Engineer: The target is the KEOPS complex subunit Cgi121, from unclassified Euryarchaeota: MEDQAAVKSHHIKAWRISIRKGEARRVMSEVVAKAAEDGAQVLVLRSDMVFGLDHLRAAYCHARDAIEGGRGASNSISMETLLYASGERQLGAAIKKMTVDDSTQEMVVAWLGESGLEPALGWTALSDSDPGPDVESLKKFGISEQELRTVAPGREAELILEKVAAVDVLKK

The starting nanobody, numbered sequentially along its chain, is: QVQLVESGGGLVQAGGSLRLSCAASGFTRSNAGMYWYRQAPGKEREWVAAIFLDTNRREYADSVKGRFTISRDNAKNTVYLQMNSLKPEDTAVYYCYVYDKIMYWGQGTQVTVSA

This is the structural model for those sequences.
Amino acid sequence: MEDQAAVKSHHIKAWRISIRKGEARRVMSEVVAKAAEDGAQVLVLRSDMVFGLDHLRAAYCHARDAIEGGRGASNSISMETLLYASGERQLGAAIKKMTVDDSTQEMVVAWLGESGLEPALGWTALSDSDPGPDVESLKKFGISEQELRTVAPGREAELILEKVAAVDVLKK
Amino acid sequence: QVQLVESGGGLVQAGGSLRLSCAASGFTRSNAGMYWYRQAPGKEREWVAAIFLDTNRREYADSVKGRFTISRDNAKNTVYLQMNSLKPEDTAVYYCYVYDKIMYWGQGTQVTVSA
């Protein structure tokens, strides 16, 4: 019998994509169409609001558990993952914080679930060895100066994981 | 293709009411949400209210809770925002938004609340 904790691992692949202003909707439409051909879900986010693969993995695991338990704010794994990734209580606020718009020049595409998505030329895969997040992006996300002082240098991404986990408390 | 058309904006005195409509076509799925956002001059666009079509759950920003009500007419594929007790601070362009595979915005409708 497998360890139940190990079974909770998620399979997230994600890429950063550079785009021209005004192209976000078209690029997103192309990515979504590819996902639909494979029967998979995809999430497209602002690049400066994604703080590594562990950010996305934690958000996905919480979202999957919420949906499986009948407690999701929506029935969409991509929208529920967006909610947890945002650290927000409500989907409308999460969407404002996390999604692309016409001014976006860099986005993250996250493939939710097991998939063989083939990246296009110029897509940069996120890696567990990526450098930690920059402080200005953490502040835009809502990490306070006071919170930043509570972690050692290089450990700032742990604050993001705490915000993701706190969504379950905030949804009440 | 999803198409969104907002209507019902206008000029109203403080304390008054308006009802906004968002007619959607090409809308395909039970797990979609329909959302209202607004943008005042010189400010960032902000979320106002949402209705989730699969659960019929409704959400409101704290600034409008108790004053605004979101509702829908499934037969017409239309979402409404009833705005009561309007304040000058509610003056903005109001946008309908849908996530159905990708993001869709309407063109917006102007609401102006005079003192």

Analyst: Every structure and effect here comes from computational modelling of the interface, and none is measured.

Engineer: Is Y99I likely to hurt the interaction with the target?

Analyst: Yes, it likely hurts it badly. The binder's Tyr99, in CDR3, lies against Met28 and Met79 in the target's helices. With isoleucine, no reliable binding pose emerges. The shorter, branched side chain probably cannot cover the methionines as the flat ring does. The starting design remains the parent sequence.

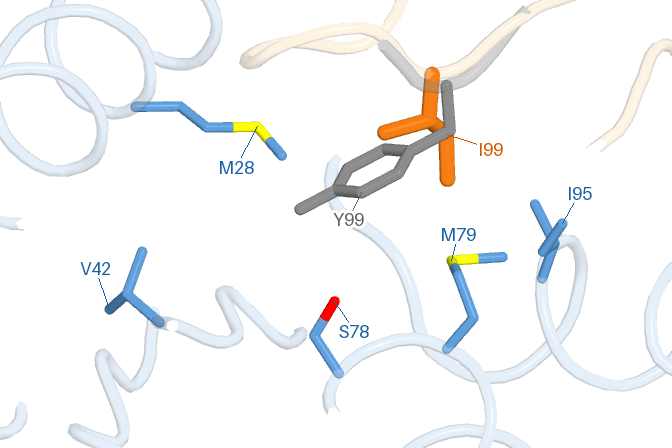
Y99I overlaid on the parent's pose near target Met28 and Met79, with the old side chain gray, the new one orange and target residues blue. Throughout, dashed lines are the polar contacts of just the one model drawn; the text counts only contacts that most of the models share.

Engineer: What's the effect of K101L on binding?

Analyst: Positive, by prediction. Lysine and leucine at this CDR3 position both touch the target's Val32, so the benefit may come from removing a charge beside a nonpolar surface. Elsewhere, binder Asn31, Asp54 and Tyr99 gain contacts with target Ser76, Ser74 and Ile95, respectively. Binder Tyr35 leaves target Leu91, and binder Tyr99 and Ile102 leave target Met28. This candidate becomes the parent sequence.

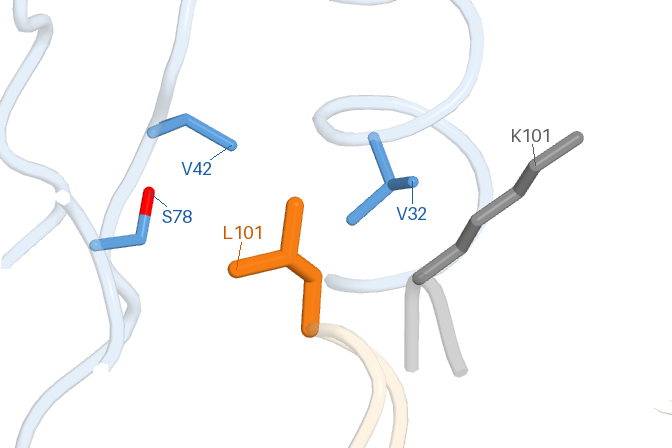
K101L beside target Val32, Val42 and Ser78.

Engineer: Is R57L worth making?

Analyst: Not for binding; no real change is expected. Arginine and leucine at this CDR2 position both rest on Ala73 in a target loop. That contact seems to need only a stretch of hydrocarbon, which either supplies. The parent keeps Arg57.

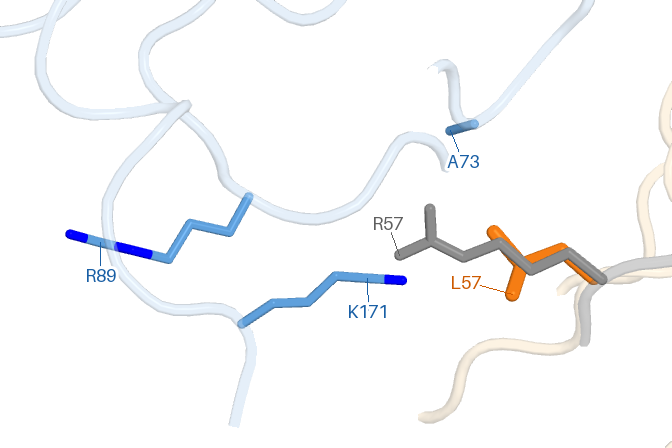
R57L with target Ala73, Arg89 and Lys171.

Engineer: What happens to binding if we go with I102V?

Analyst: It's roughly unchanged in the prediction. The binder's Ile102, in CDR3, touches target Ser29, whereas valine touches nearby Met28 and Val32. Binder Tyr37 gains a contact with target Lys96, while binder Asn31 loses target Ser76. These look like even trades, and Ile102 stays.

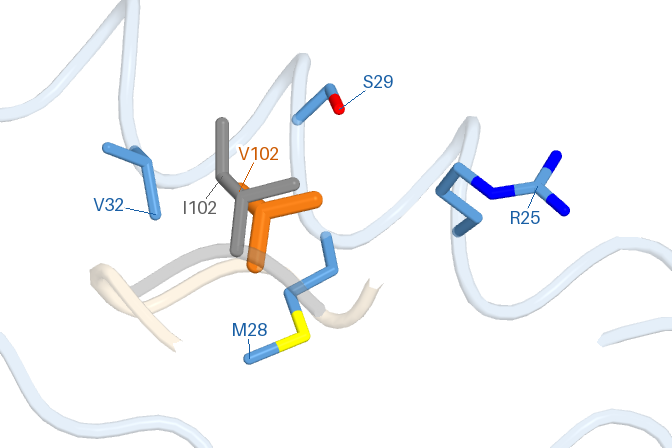
I102V near target Met28, Ser29 and Val32.

Engineer: State how Y99W alters the interaction.

Analyst: The predicted interaction is diminished. In the current parent, Tyr99 sits against the target's Met79, Leu82, Ile95 and Thr99. Tryptophan keeps those partners and adds target Leu43, so lost contacts don't explain the drop. Given the isoleucine result, this patch may suit tyrosine's particular size and shape. Tyr99 stays.

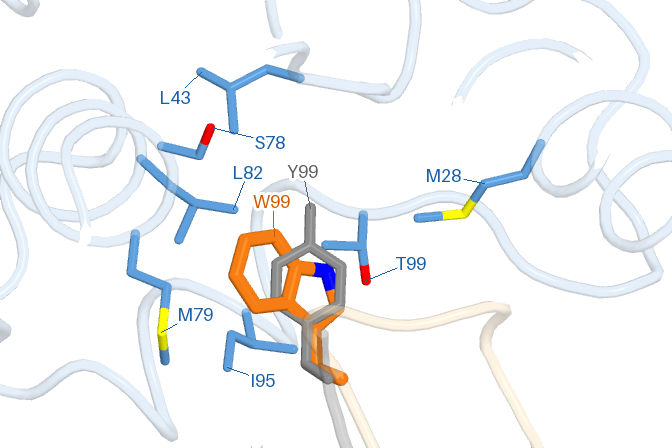
Y99W among target Leu43, Met79, Leu82, Ile95 and Thr99.

Engineer: Would E59Q be likely to harm binding?

Analyst: Yes, it likely does. The binder's Glu59, in CDR2, leans on target Gln90 and hydrogen-bonds to the backbone of target Leu91. Glutamine does both too, and binder Arg57 even gains a hydrogen bond to the backbone of target Gly70. The contacts give no clear cause, but a charged carboxylate generally accepts a backbone NH more strongly than a neutral amide does. The parent keeps Glu59.

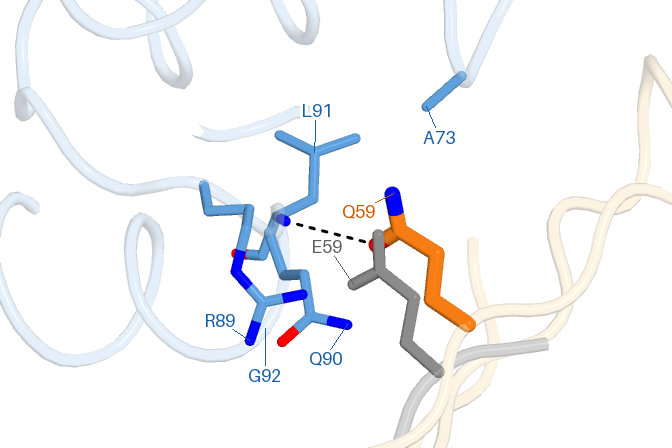
E59Q beside target Gln90, Leu91 and Gly92.

Engineer: Give me the effect of D54G.

Analyst: Negative, as modelled. The binder's Asp54, in CDR2, hydrogen-bonds to Ser74 and the backbone of Asn75 in a target loop. With glycine, the binder's placement becomes uncertain. Glycine has no side chain to make those bonds and may also loosen CDR2. Asp54 stays.

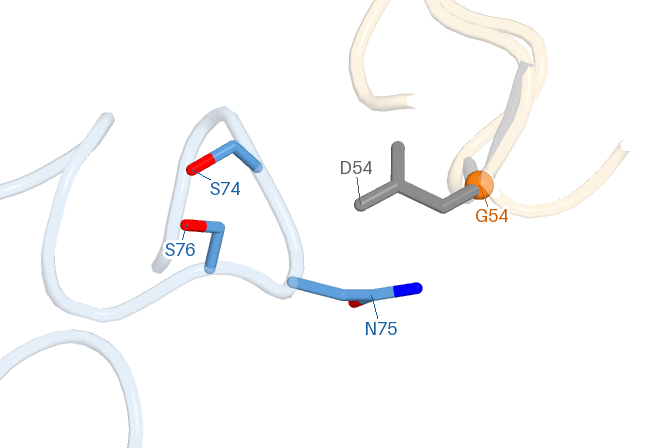
D54G near target Ser74, Asn75 and Ser76.

Engineer: I'm thinking about E59S. Worth it?

Analyst: Probably not; binding is predicted to fall sharply. Where the binder's glutamate reaches target Gln90 and the Leu91 backbone, serine yields no dependable pose. It lacks both the charge and the length, which may be why it fares worse than glutamine. The parent is unchanged.

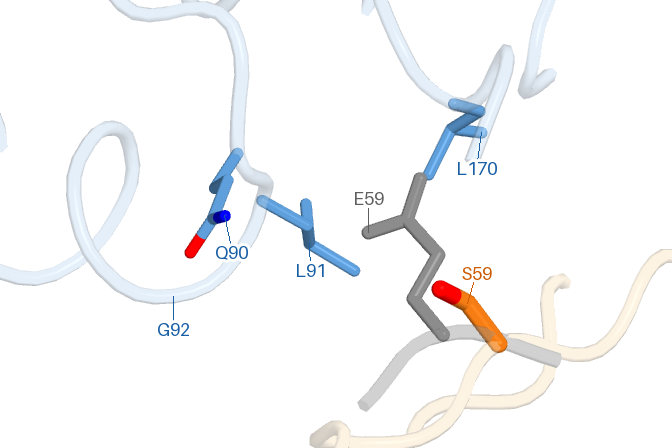
E59S with target Gln90, Leu91 and Gly92.

Engineer: What does N31H do to binding?

Analyst: Very little is predicted to change. The binder's Asn31, in CDR1, rests on target Ser76, while histidine only grazes target Ser74, Ser76 and Met79. The position seems peripheral enough to take a ring without benefiting from it. Asn31 stays.

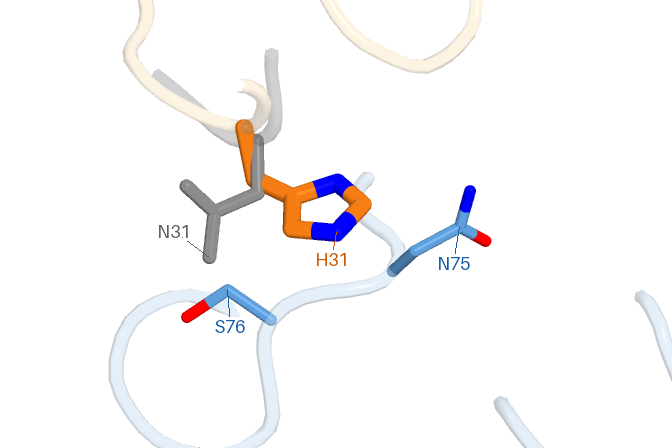
N31H near target Asn75 and Ser76.

Engineer: Describe how F52I alters the interaction.

Analyst: The predicted interaction is greatly enhanced. The binder's Phe52, in CDR2, contacts target Leu91, and isoleucine touches both Leu91 and Ser74. Binder Thr55 now meets target Ala73, while binder Glu59 adds packing on target Leu91 and a hydrogen bond to the backbone of target Gly92. A smaller aliphatic side chain plausibly lets CDR2 settle against both target loops. This candidate is the new parent sequence, carrying F52I and K101L.

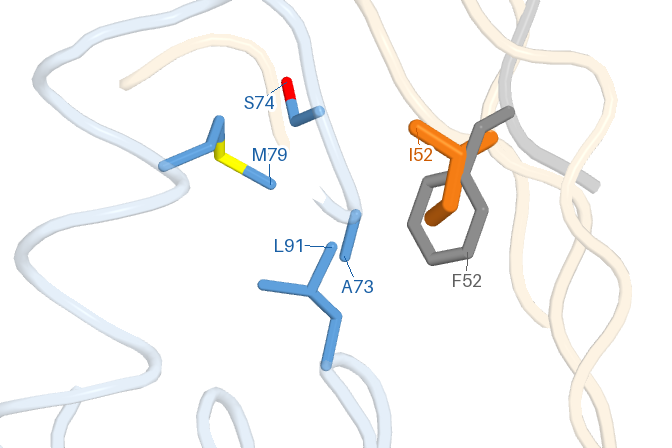
F52I among target Ala73, Ser74, Met79 and Leu91.

Engineer: Is N31T likely to weaken the interaction?

Analyst: No, it probably stays about the same. In this parent, Asn31 only brushes target Ser74 and Ser76, and threonine makes no lasting contact. There appears to be little to lose here. The substitution is not carried forward.

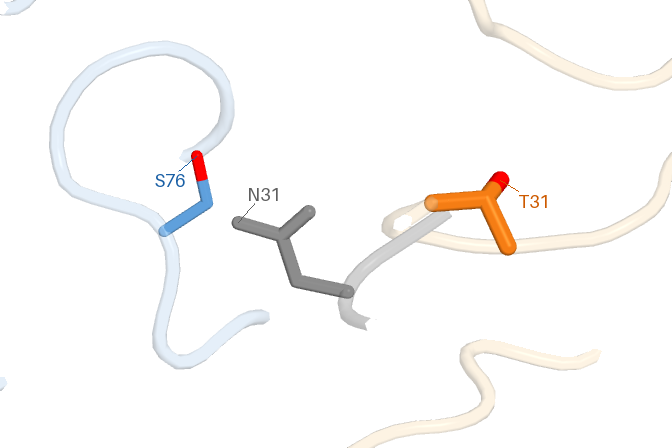
N31T beside target Ser76.

Engineer: What's the effect of Y99W on this parent?

Analyst: Negative, according to the prediction. Tryptophan touches the same target residues as tyrosine: Met79, Leu82, Ile95 and Thr99. Binder Trp105 gains target Arg25, while binder Thr55 loses target Ala73. The larger ring may nudge the binder out of position, though the contacts don't settle that. Tyr99 stays.

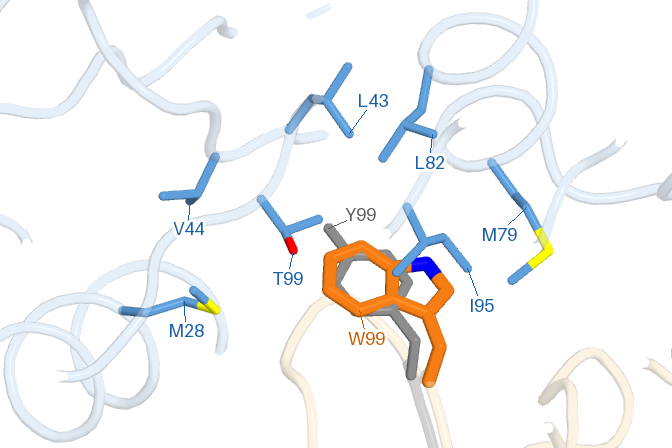
Y99W against target Met79, Leu82, Ile95 and Thr99.

Engineer: Is E59S worth making with Ile52 in place?

Analyst: Probably not; a large loss of binding is predicted. The binder's Glu59 lies against target Gln90 and Leu91 and hydrogen-bonds to the backbone at Leu91 and Gly92. Serine reaches only Gln90, albeit with a hydrogen bond. Binder Asp54 and Tyr60 also lose their hydrogen bonds to target Ser74 and Gln90, and binder Thr55 leaves target Ala73. Glutamate thus seems to steady the surrounding interface, and it stays.

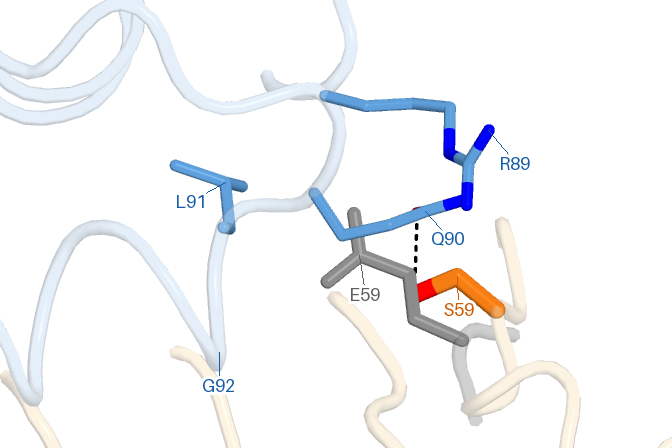
E59S beside the target loop and helix at Arg89, Gln90, Leu91 and Gly92.

Engineer: What happens to binding with Y104I?

Analyst: Nothing much, as modelled. The binder's Tyr104, in CDR3, rests on target Arg25, which isoleucine only skims. Meanwhile binder Tyr99 regains target Met28. Either that compensates or the ring contributes little. The parent keeps Tyr104.

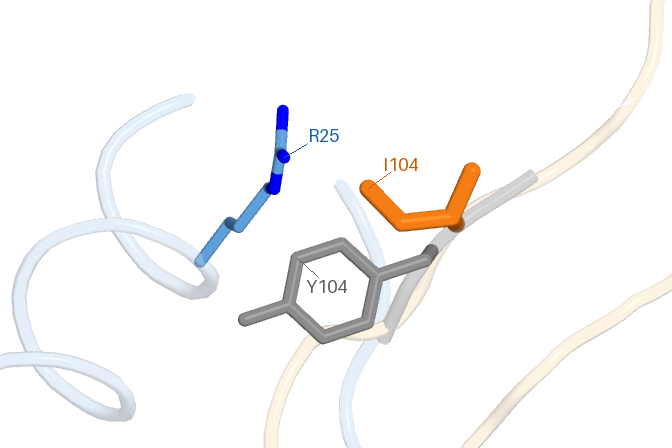
Y104I next to target Arg25.

Engineer: State how E59L changes the interaction.

Analyst: The predicted interaction is greatly diminished. Glutamate's contacts with target Gln90, Leu91 and Gly92 give way to a complex with no trustworthy pose. Leucine offers hydrocarbon for packing, but its side chain cannot hydrogen-bond, so it would probably leave the target's backbone NH groups without a partner. Glu59 stays.

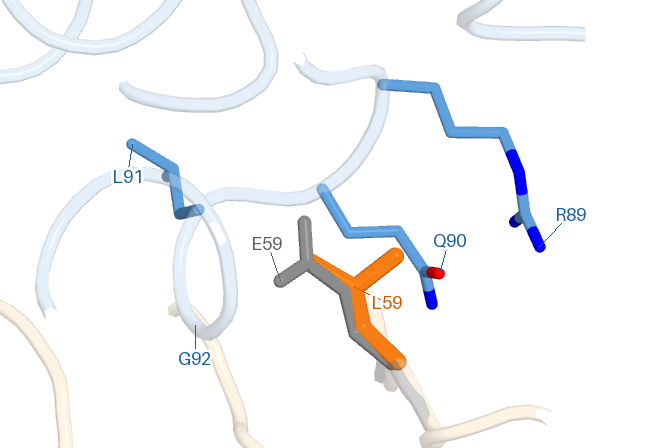
E59L overlaid on the parent's pose near target Gln90, Leu91 and Gly92.

Engineer: Is L101T likely to hurt binding?

Analyst: No, binding probably holds about level. The binder's Leu101 touches target Val32, and threonine touches both Val32 and Val42. Threonine is smaller and partly polar but uncharged, which fits the idea that lysine's charge is the drawback here. The parent keeps Leu101.

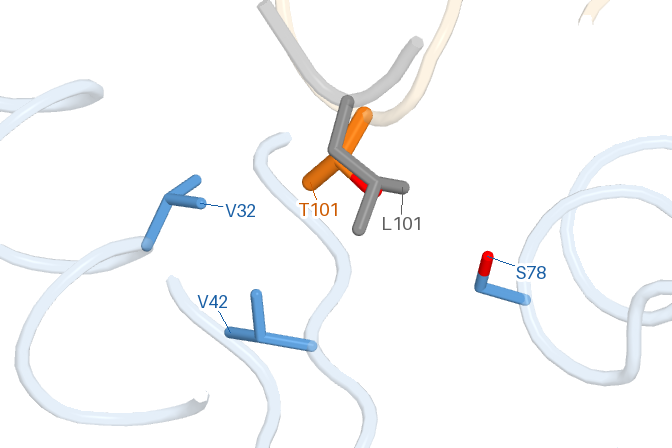
L101T near target Val32, Val42 and Ser78.

Engineer: What's the effect of Y97L?

Analyst: Positive, in the prediction. The binder's Tyr97, at the base of CDR3, presses on target Ile95, while leucine hardly reaches it. However, binder Tyr37 gains a hydrogen bond to the backbone of target Lys96, binder Leu101 reaches target Val44, and binder Met103 meets target Lys96. Binder Thr55 loses its packing on target Ala73. Removing the ring may give these other residues room to approach. This candidate becomes the parent sequence.

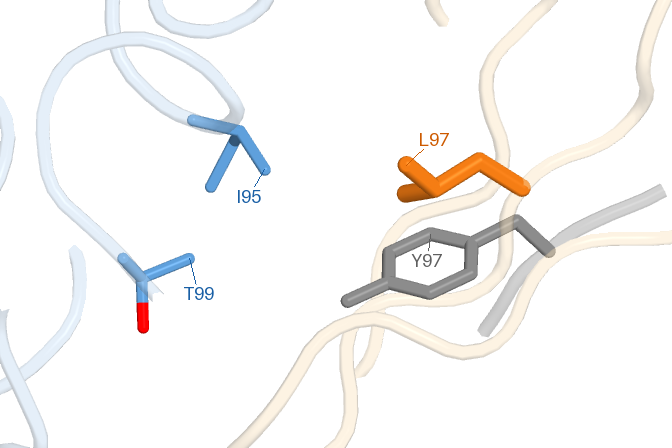
Y97L beside target Ile95 and Thr99.

Engineer: How about I52L? Worth it?

Analyst: Not for binding; it's expected to stay about the same. Leucine keeps the contact with target Leu91 but not Ser74. Binder Tyr37 loses its hydrogen bond to target Lys96, and binder Trp47 and Glu59 lose packing on target Ala93 and Leu91. The contacts don't explain why that costs so little, but either aliphatic side chain seems acceptable. Ile52 stays.

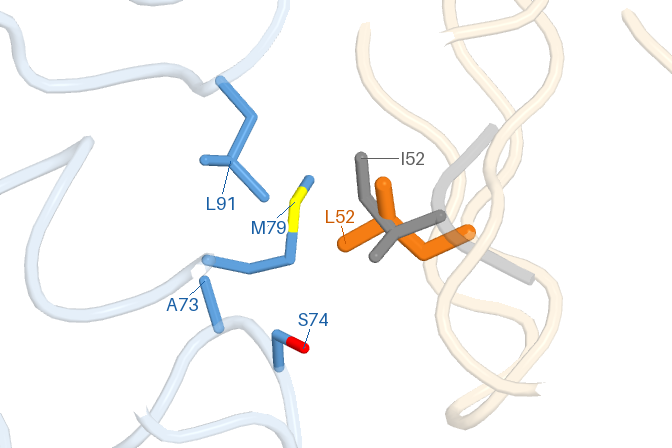
I52L among target Ala73, Ser74, Met79 and Leu91.

Engineer: Which design comes out best overall?

Analyst: The one combining F52I, Y97L and K101L. It has a confidently modelled interface and is predicted to bind far better than the starting design: QVQLVESGGGLVQAGGSLRLSCAASGFTRSNAGMYWYRQAPGKEREWVAAIILDTNRREYADSVKGRFTISRDNAKNTVYLQMNSLKPEDTAVYYCLVYDLIMYWGQGTQVTVSA

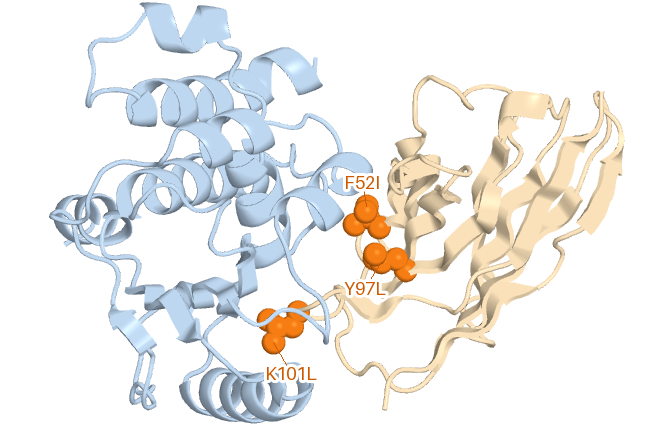
The final complex, with the target pale blue, the binder pale orange and the side chains that differ from the start as orange spheres.

Engineer: What does this target want from a binder?

Analyst: The predictions favor keeping three binder residues. Glu59 offers a long, negatively charged hydrogen-bond acceptor to the target's backbone at Leu91 and Gly92. Asp54 bonds to the target loop at Ser74 and Asn75. Tyr99 fits the largely nonpolar patch of target Met79, Leu82, Ile95 and Thr99.

Around these, they favor modest, uncharged side chains on the binder: isoleucine or leucine at 52 against target Leu91, leucine at 97 near target Ile95, and leucine or threonine at 101 by target Val32. Binder positions 31, 57, 102 and 104 tolerate the substitutions tried. Binder Tyr35, Tyr37, Trp47, Asp62, Met103 and Trp105 also contact the target, but no candidate tests them.

The predictions argue against glutamine, serine or leucine at binder position 59, glycine at 54, and isoleucine or tryptophan at 99. They also disfavor the starting aromatic rings at 52 and 97 and lysine at 101. On this surface, a side chain that lets its neighbors settle appears to matter more than one that simply touches more of the target.